# Nanobody substitutions against an OmpA-like domain-containing protein

The target is an OmpA-like domain-containing protein from Elusimicrobiota.

Target sequence: MKLRTFLLFLCSAALFACASSQKNDEDIPRPAKRDPVIDEQAKKNEKLYNQSEARMAKTLRLPAITYEFDSIRPPEYAYPFLDKVANVMKDKPSLHLIVEGHTDVLGTAEYNYWLGASRAAAMKAYLVSRGVNAERIRIHSYGKDRPLTLDNSSDGRRTNRRVEFSFTTRQWNSIY

Starting nanobody, numbered sequentially rather than by an antibody scheme: EVQLVESGGGLVQAGGSLRLSCVASGIDVRKRNLAWYRQPPGNERDWVATIDDDLIGYADSVKGRFTVSRDNAKNTLYLQMNSLEPEDTATYYCWDVRNNIWGQGTLVTVSS

This is the structural model for those sequences.
Amino acid sequence: MKLRTFLLFLCSAALFACASSQKNDEDIPRPAKRDPVIDEQAKKNEKLYNQSEARMAKTLRLPAITYEFDSIRPPEYAYPFLDKVANVMKDKPSLHLIVEGHTDVLGTAEYNYWLGASRAAAMKAYLVSRGVNAERIRIHSYGKDRPLTLDNSSDGRRTNRRVEFSFTTRQWNSIY
Amino acid sequence: EVQLVESGGGLVQAGGSLRLSCVASGIDVRKRNLAWYRQPPGNERDWVATIDDDLIGYADSVKGRFTVSRDNAKNTLYLQMNSLEPEDTATYYCWDVRNNIWGQGTLVTVSS
């Protein structure tokens, strides 16, 4: 099954950032530090894709997994969700997954980039153990830089402690 | 109550080594995300290293020189610091991330 319905949803989802002058390079589902081992041909293809009709990312956002604590391992309730994600990806080989780690405000930027990356990597590791090819999963950390709320109460910090997931059909090189 | 007590700081020559200790009470060091931070004179606290379960992270400035470890019997977190540089001069703190609790700090001075 192709993702034609997914494309329509991505167009609608992309309208969250629908200021007409929006910079496409700020739609950062991509890794913050992509390895320079990216194949030159794949780099050229990605650039052409982004510049043509596909300025909108073909992305379907999934429910986020929130953390009650500062831990790295997926919380217990996440595993049934991750199992479903793995099954969908095995059934639809064209899907790729973007996993984005986030933290609350406590600690420095460097610490929180590491914590967010570690959370995203733990999610990826589990999905790989369930049979998903690692090259189809890209991880990224925003640390504390992309809060959902500026509320610094314990409830606000809990809201920000999360991993976000998105499906996409966009091709990319493996950078791992 | 959670309490963290650092020790092992002192004066050391560049290229030398020190081992810092953080003795914890009120928590189990094996079950907690614990971090080392440092505050250079006149500067803000910087992250040094974190241990959570079996996962260890280091700031780029200390990778390959510093090592975090634990002693369960003493409920103690360690920071082994090797190849010390003058830029490592700071007060070093242990942080219980979950409770947002800091120790009192231990001063490390690295002479050139």

All structures and binding outcomes here are computed predictions, not measurements.

## Design 1: Leu57 and Tyr98

With leucine in place of the nanobody's Gly57 and tyrosine in place of Arg98, the complex is predicted to form far less readily. In the starting design, which remains the incumbent, Gly57 in CDR2 grazes target Trp114, while Arg98 in CDR3 lies against target Phe69 and forms a salt bridge with Asp70. The variant has no reliable pose, but lost charge or added bulk could be responsible.

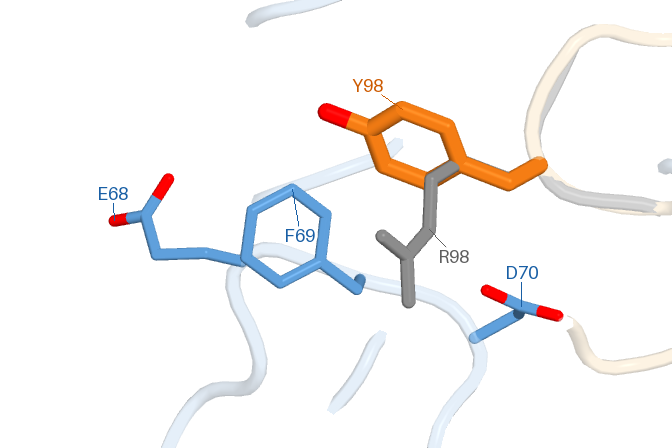
Tyrosine (orange) in place of Arg98 (gray), overlaid on the earlier pose beside target Glu68, Phe69 and Asp70 (blue). Throughout, dashed lines are the polar contacts of just the one model drawn; the text counts only contacts that most of the models share.

## Design 2: Arg33 and Phe52

Arginine in place of Asn33 and phenylalanine in place of Asp52 are expected to weaken binding greatly. Asn33 in CDR1 hydrogen-bonds to target Asp70 and Tyr111, and Asp52 in CDR2 rests against target Ile72. The larger side chains may not fit, although no dependable structure shows this.

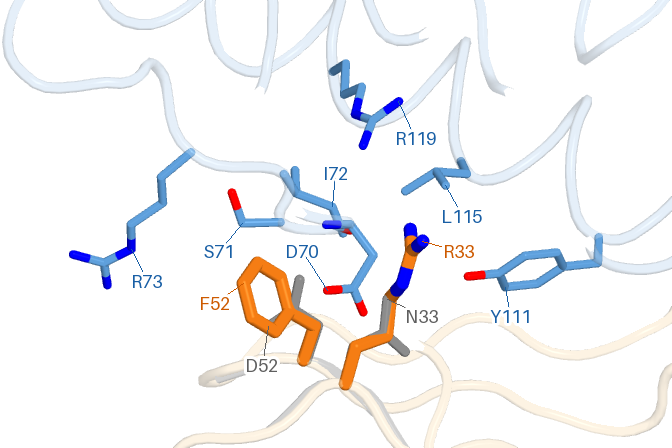
Arg33 and Phe52 overlaid on the earlier pose, near target Asp70, Ile72 and Tyr111.

## Design 3: Pro33 and Tyr52

For proline in place of Asn33 and tyrosine in place of Asp52, the modelled interface is likely far worse than the incumbent's. The nanobody's placement becomes uncertain. Proline cannot reproduce asparagine's side-chain hydrogen bonds, and tyrosine may crowd target Ile72.

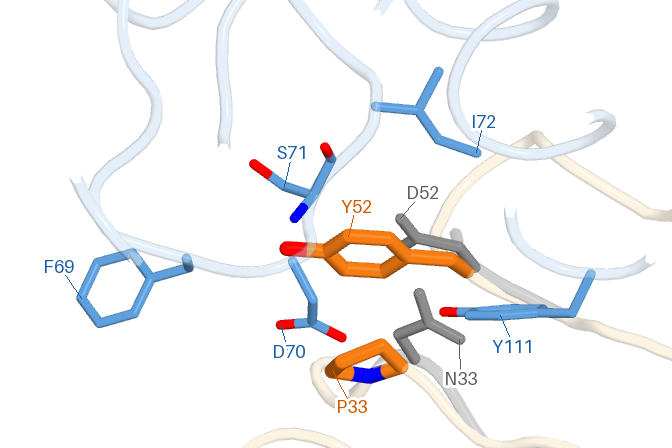
Pro33 and Tyr52 on the earlier pose, with target Asp70, Ile72 and Tyr111.

## Design 4: Arg59 and Val98

With arginine in place of Ala59 and valine in place of Arg98, the modelled complex forms much less readily, and its geometry is unclear. Ala59 in CDR2 only brushes target Glu110. Valine lacks the charge to pair with target Asp70, but either substitution could cause the decline.

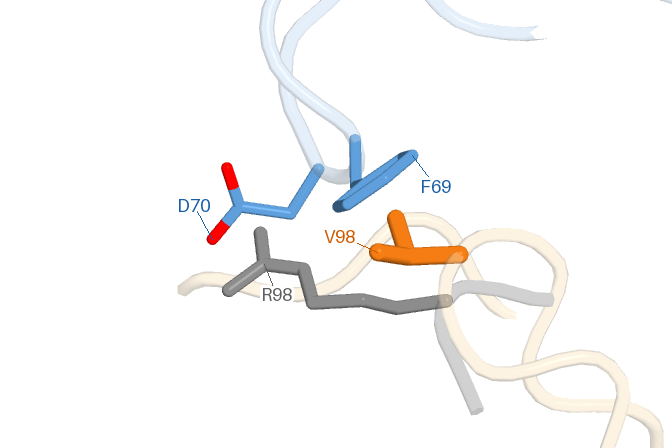
Valine in place of Arg98, beside target Phe69 and Asp70.

## Design 5: Ser50 and Thr98

Serine in place of Thr50 and threonine in place of Arg98 are predicted to weaken binding sharply. Thr50 in CDR2 sits against target Tyr111 and Trp114. No trustworthy pose emerges, so the cost of losing its methyl group, or the reach and charge of Arg98, is conjecture.

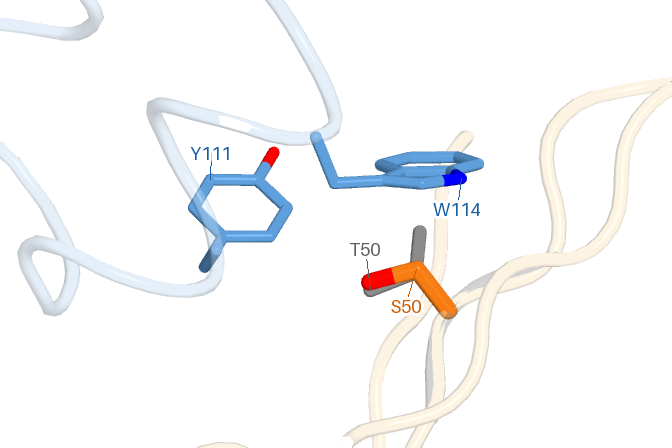
Serine in place of Thr50 on the earlier pose, with target Tyr111 and Trp114.

## Design 6: Glu52 and Ile98

Glutamate in place of Asp52 and isoleucine in place of Arg98 give a computed interface that is likely much poorer than the incumbent's. Glutamate lengthens the acid beside target Ile72, and isoleucine removes the charge facing target Asp70. Their new contacts cannot be assigned.

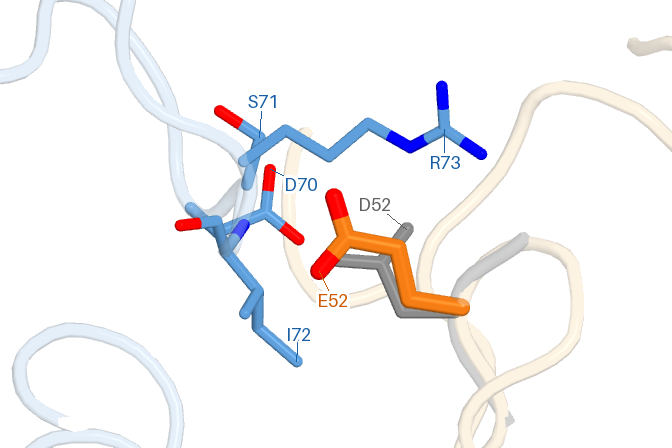
Glutamate in place of Asp52 on the earlier pose, along target Asp70 to Arg73.

## Design 7: Gln33 and Val55

With glutamine in place of Asn33 and valine in place of Leu55, the complex is predicted to form more readily, and this design becomes the incumbent. Gln33 keeps the hydrogen bonds to target Asp70 and Tyr111. Val55 in CDR2 retains contact with target Ile72 and adds Trp114, while the nanobody's Val97 loses target Tyr111. A conserved amide and a compact hydrophobic side chain plausibly suit these sites, but their contributions cannot be separated.

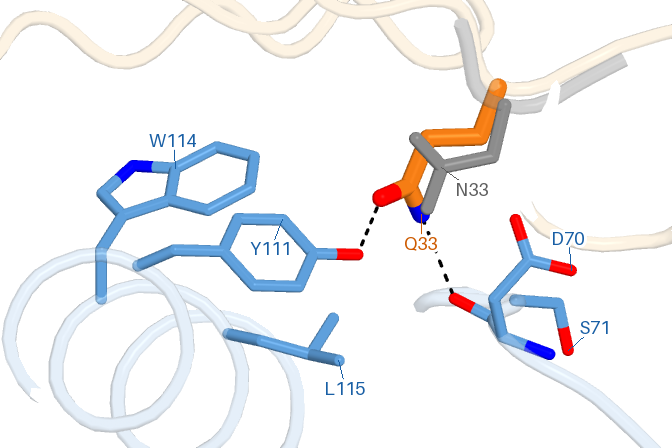
Glutamine in place of Asn33, near target Asp70, Ser71 and Tyr111.

## Design 8: Asn53 and Lys98

Asparagine in place of Asp53 and lysine in place of Arg98 are expected to weaken binding. Neutralizing position 53 in CDR2 removes a salt bridge with target Arg73, and the nanobody's Gln33 loses a hydrogen bond to target Asp70. Lysine still meets target Phe69, though perhaps less favorably than arginine's flat guanidinium group.

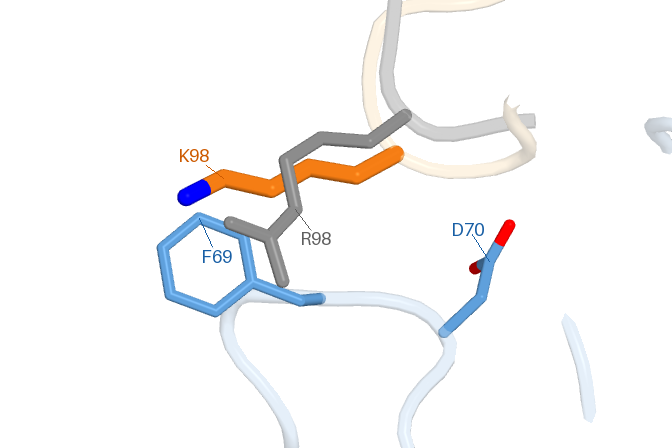
Lysine in place of Arg98, beside target Phe69 and Asp70.

## Design 9: His59 and Thr95

For histidine in place of Ala59 and threonine in place of Trp95, the predicted interface is likely far worse than the incumbent's, with no settled pose. Ala59 hardly reaches target Glu110, whereas Trp95 in CDR3 lies against target Gly107. Threonine may be too small to cover that loop, though histidine could also contribute.

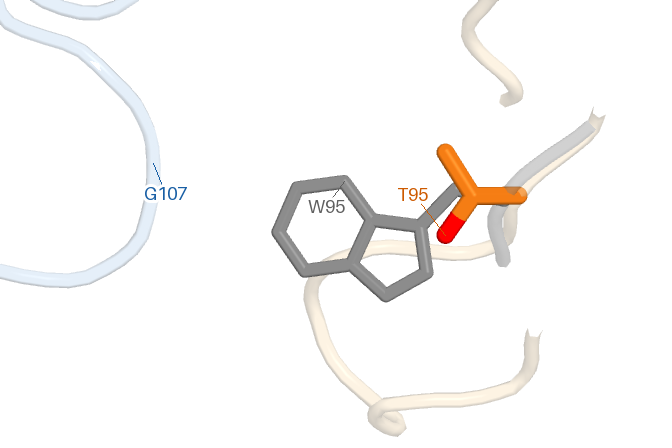
Threonine in place of Trp95 on the earlier pose, with target Gly107.

## Design 10: Val56 and Glu57

With valine in place of Ile56 and glutamate in place of Gly57, the modelled complex forms far less readily and has no reliable arrangement. Both original CDR2 residues merely skim target Trp114, so their contacts do not explain the loss.

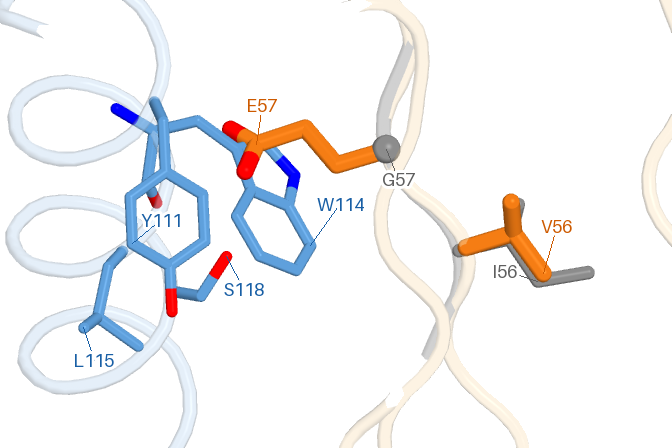
Val56 and Glu57 on the earlier pose, near target Tyr111, Trp114, Leu115 and Ser118.

## Design 11: Trp56 and Pro57

Tryptophan in place of Ile56 and proline in place of Gly57 are expected to weaken binding severely. Again only slight contacts with target Trp114 are at stake, and the new pose is uncertain. A bulky ring or a constrained backbone may distort CDR2.

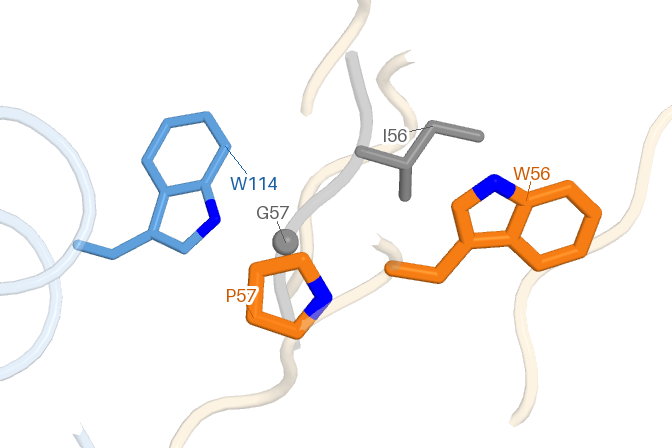
Trp56 and Pro57, shown with target Trp114.

## Design 12: Val50 and Asn52

Valine in place of Thr50 and asparagine in place of Asp52 give a computed interface about equal to the incumbent's, and neither is kept. Val50 preserves packing against target Tyr111 and Trp114. Asn52 retains aspartate's hydrogen bond to the target's Ile72 backbone, adds one to its Asp70 backbone, and newly touches its Ser71 and Trp114.

The nanobody's Tyr37 and Asp53 also gain hydrogen bonds, but its Gln33 loses those to target Asp70 and Tyr111. Gains and losses apparently cancel.

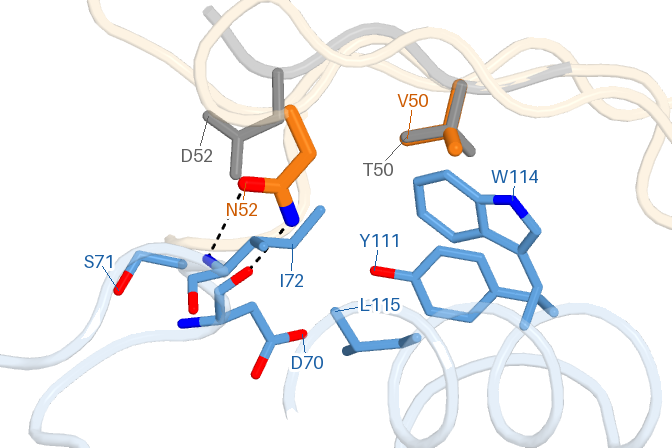
Val50 and Asn52 near target Asp70, Ile72, Tyr111 and Trp114, with the earlier nanobody overlaid.

## Design 13: Ala50 and Asn53

With alanine in place of Thr50 and asparagine in place of Asp53, the complex is predicted to form more readily, making this the incumbent. Ala50 still meets target Tyr111 and Trp114, and the nanobody's Val97 regains target Tyr111. However, the salt bridge to target Arg73 disappears, and the nanobody's Gln33 loses some contact with target Asp70. Since Asn53 also appears in the less favorable design 8, a better fit of alanine against the rings is plausible but unproven.

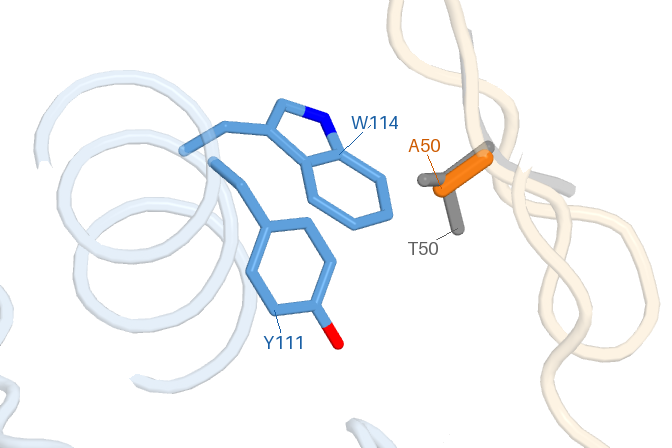
Alanine in place of Thr50, beside target Tyr111 and Trp114.

## Design 14: Ile55 and Phe95

Isoleucine in place of Val55 and phenylalanine in place of Trp95 are predicted to weaken binding greatly, leaving no credible pose. In the incumbent, Val55 touches target Ile72, and Trp95 spans target Leu106, Gly107 and Tyr111. Both replacements are hydrophobic, suggesting that size and shape matter at one or both positions.

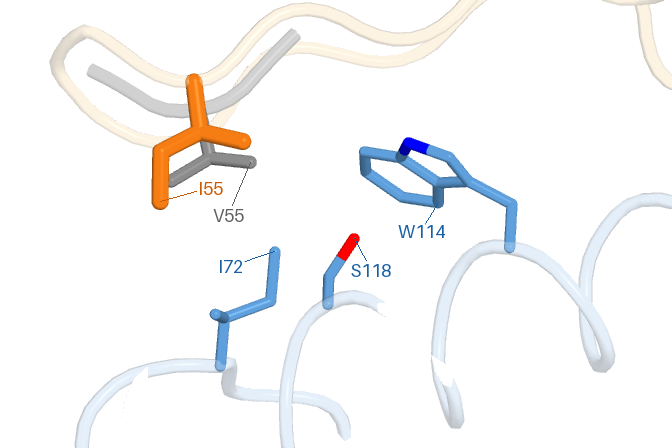
Isoleucine in place of Val55, with target Ile72, Trp114 and Ser118.

## Design 15: Tyr52 and Leu55

For tyrosine in place of Asp52 and leucine in place of Val55, the modelled interface is likely far poorer than the incumbent's, and its geometry is unresolved. Both replaced residues contact target Ile72, with Asp52 also bonding to its backbone. The starting design accommodates Leu55, so tyrosine's bulk is the stronger suspect.

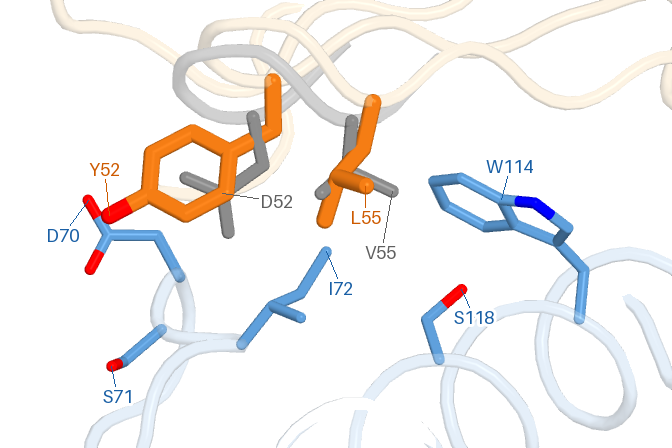
Tyr52 and Leu55, with target Asp70, Ser71, Ile72 and Trp114.

## Design 16: Glu53 and Pro97

With glutamate in place of Asn53 and proline in place of Val97, the modelled complex forms more readily, and both substitutions are kept. Glu53 restores the salt bridge with target Arg73. Pro97 stays against target Asp70 but gives up valine's contact with target Tyr111. Charge pairing, a stiffer CDR3 or both may account for the gain.

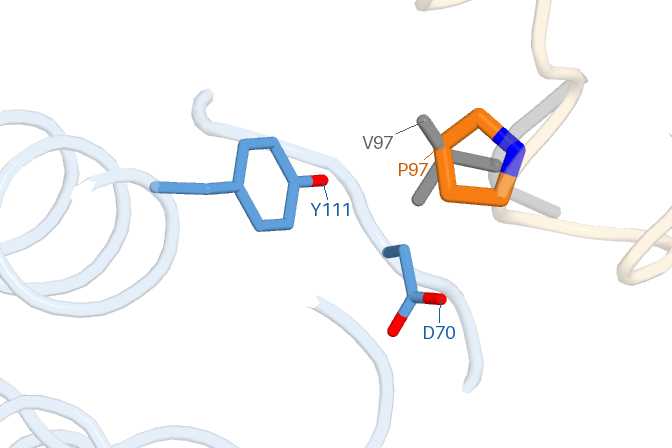
Proline in place of Val97 near target Asp70 and Tyr111, with the earlier nanobody overlaid.

## Design 17: Leu57 and Val98

Leucine in place of Gly57 and valine in place of Arg98 are expected to weaken binding sharply. The nanobody cannot be placed with confidence. Leucine may crowd target Trp114, and valine may fall short of target Phe69, which arginine reaches.

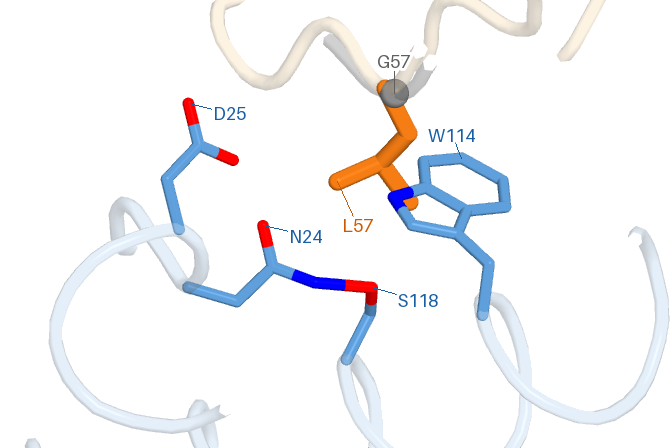
Leucine in place of Gly57 on the earlier pose, near target Trp114 and Ser118.

## Final design and target preferences

Design 16 is the best overall and is predicted to bind far better than the starting nanobody. It carries the substituted residues Gln33, Ala50, Glu53, Val55 and Pro97, and its interface is modelled with confidence.

Final sequence: EVQLVESGGGLVQAGGSLRLSCVASGIDVRKRQLAWYRQPPGNERDWVAAIDEDVIGYADSVKGRFTVSRDNAKNTLYLQMNSLEPEDTATYYCWDPRNNIWGQGTLVTVSS

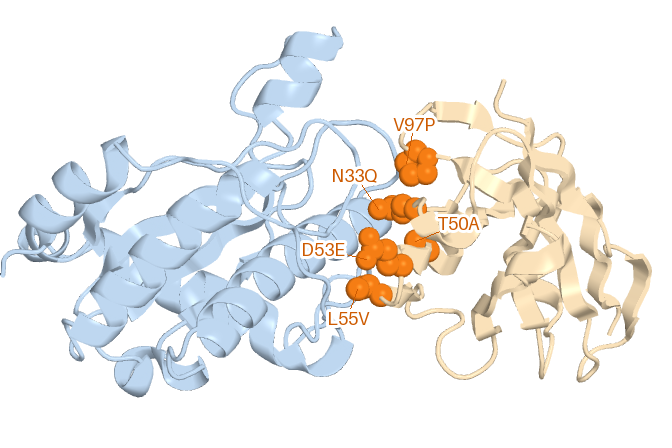
The final complex, with the target pale blue, the nanobody pale orange and side chains that differ from the start as orange spheres.

Against the target's helix, the predictions favor a small side chain at nanobody position 50, facing target Tyr111 and Trp114 alongside framework Trp47. They also favor keeping the broad ring of Trp95 across target Leu106, Gly107 and Tyr111. Framework Tyr37 and Asp60 hydrogen-bond to target Thr108 and Glu110 respectively, although no design tests these framework positions.

Along the target loop from Phe69 to Arg73, the favored nanobody has an amide at 33 linking the target's Asp70 backbone and Tyr111, a short polar residue at 52 for its Ile72 backbone, and glutamate at 53 for its Arg73. Val55, Pro97 and Arg98 rest against target Ile72, Asp70 and Phe69 respectively.

The predictions disfavor aromatic residues at nanobody position 52, arginine or proline at 33, and replacement of Gly57, Trp95 or Arg98. Designs altering Ile56 or Ala59 also fare poorly. Because every design pairs two substitutions, each single-position preference remains an inference.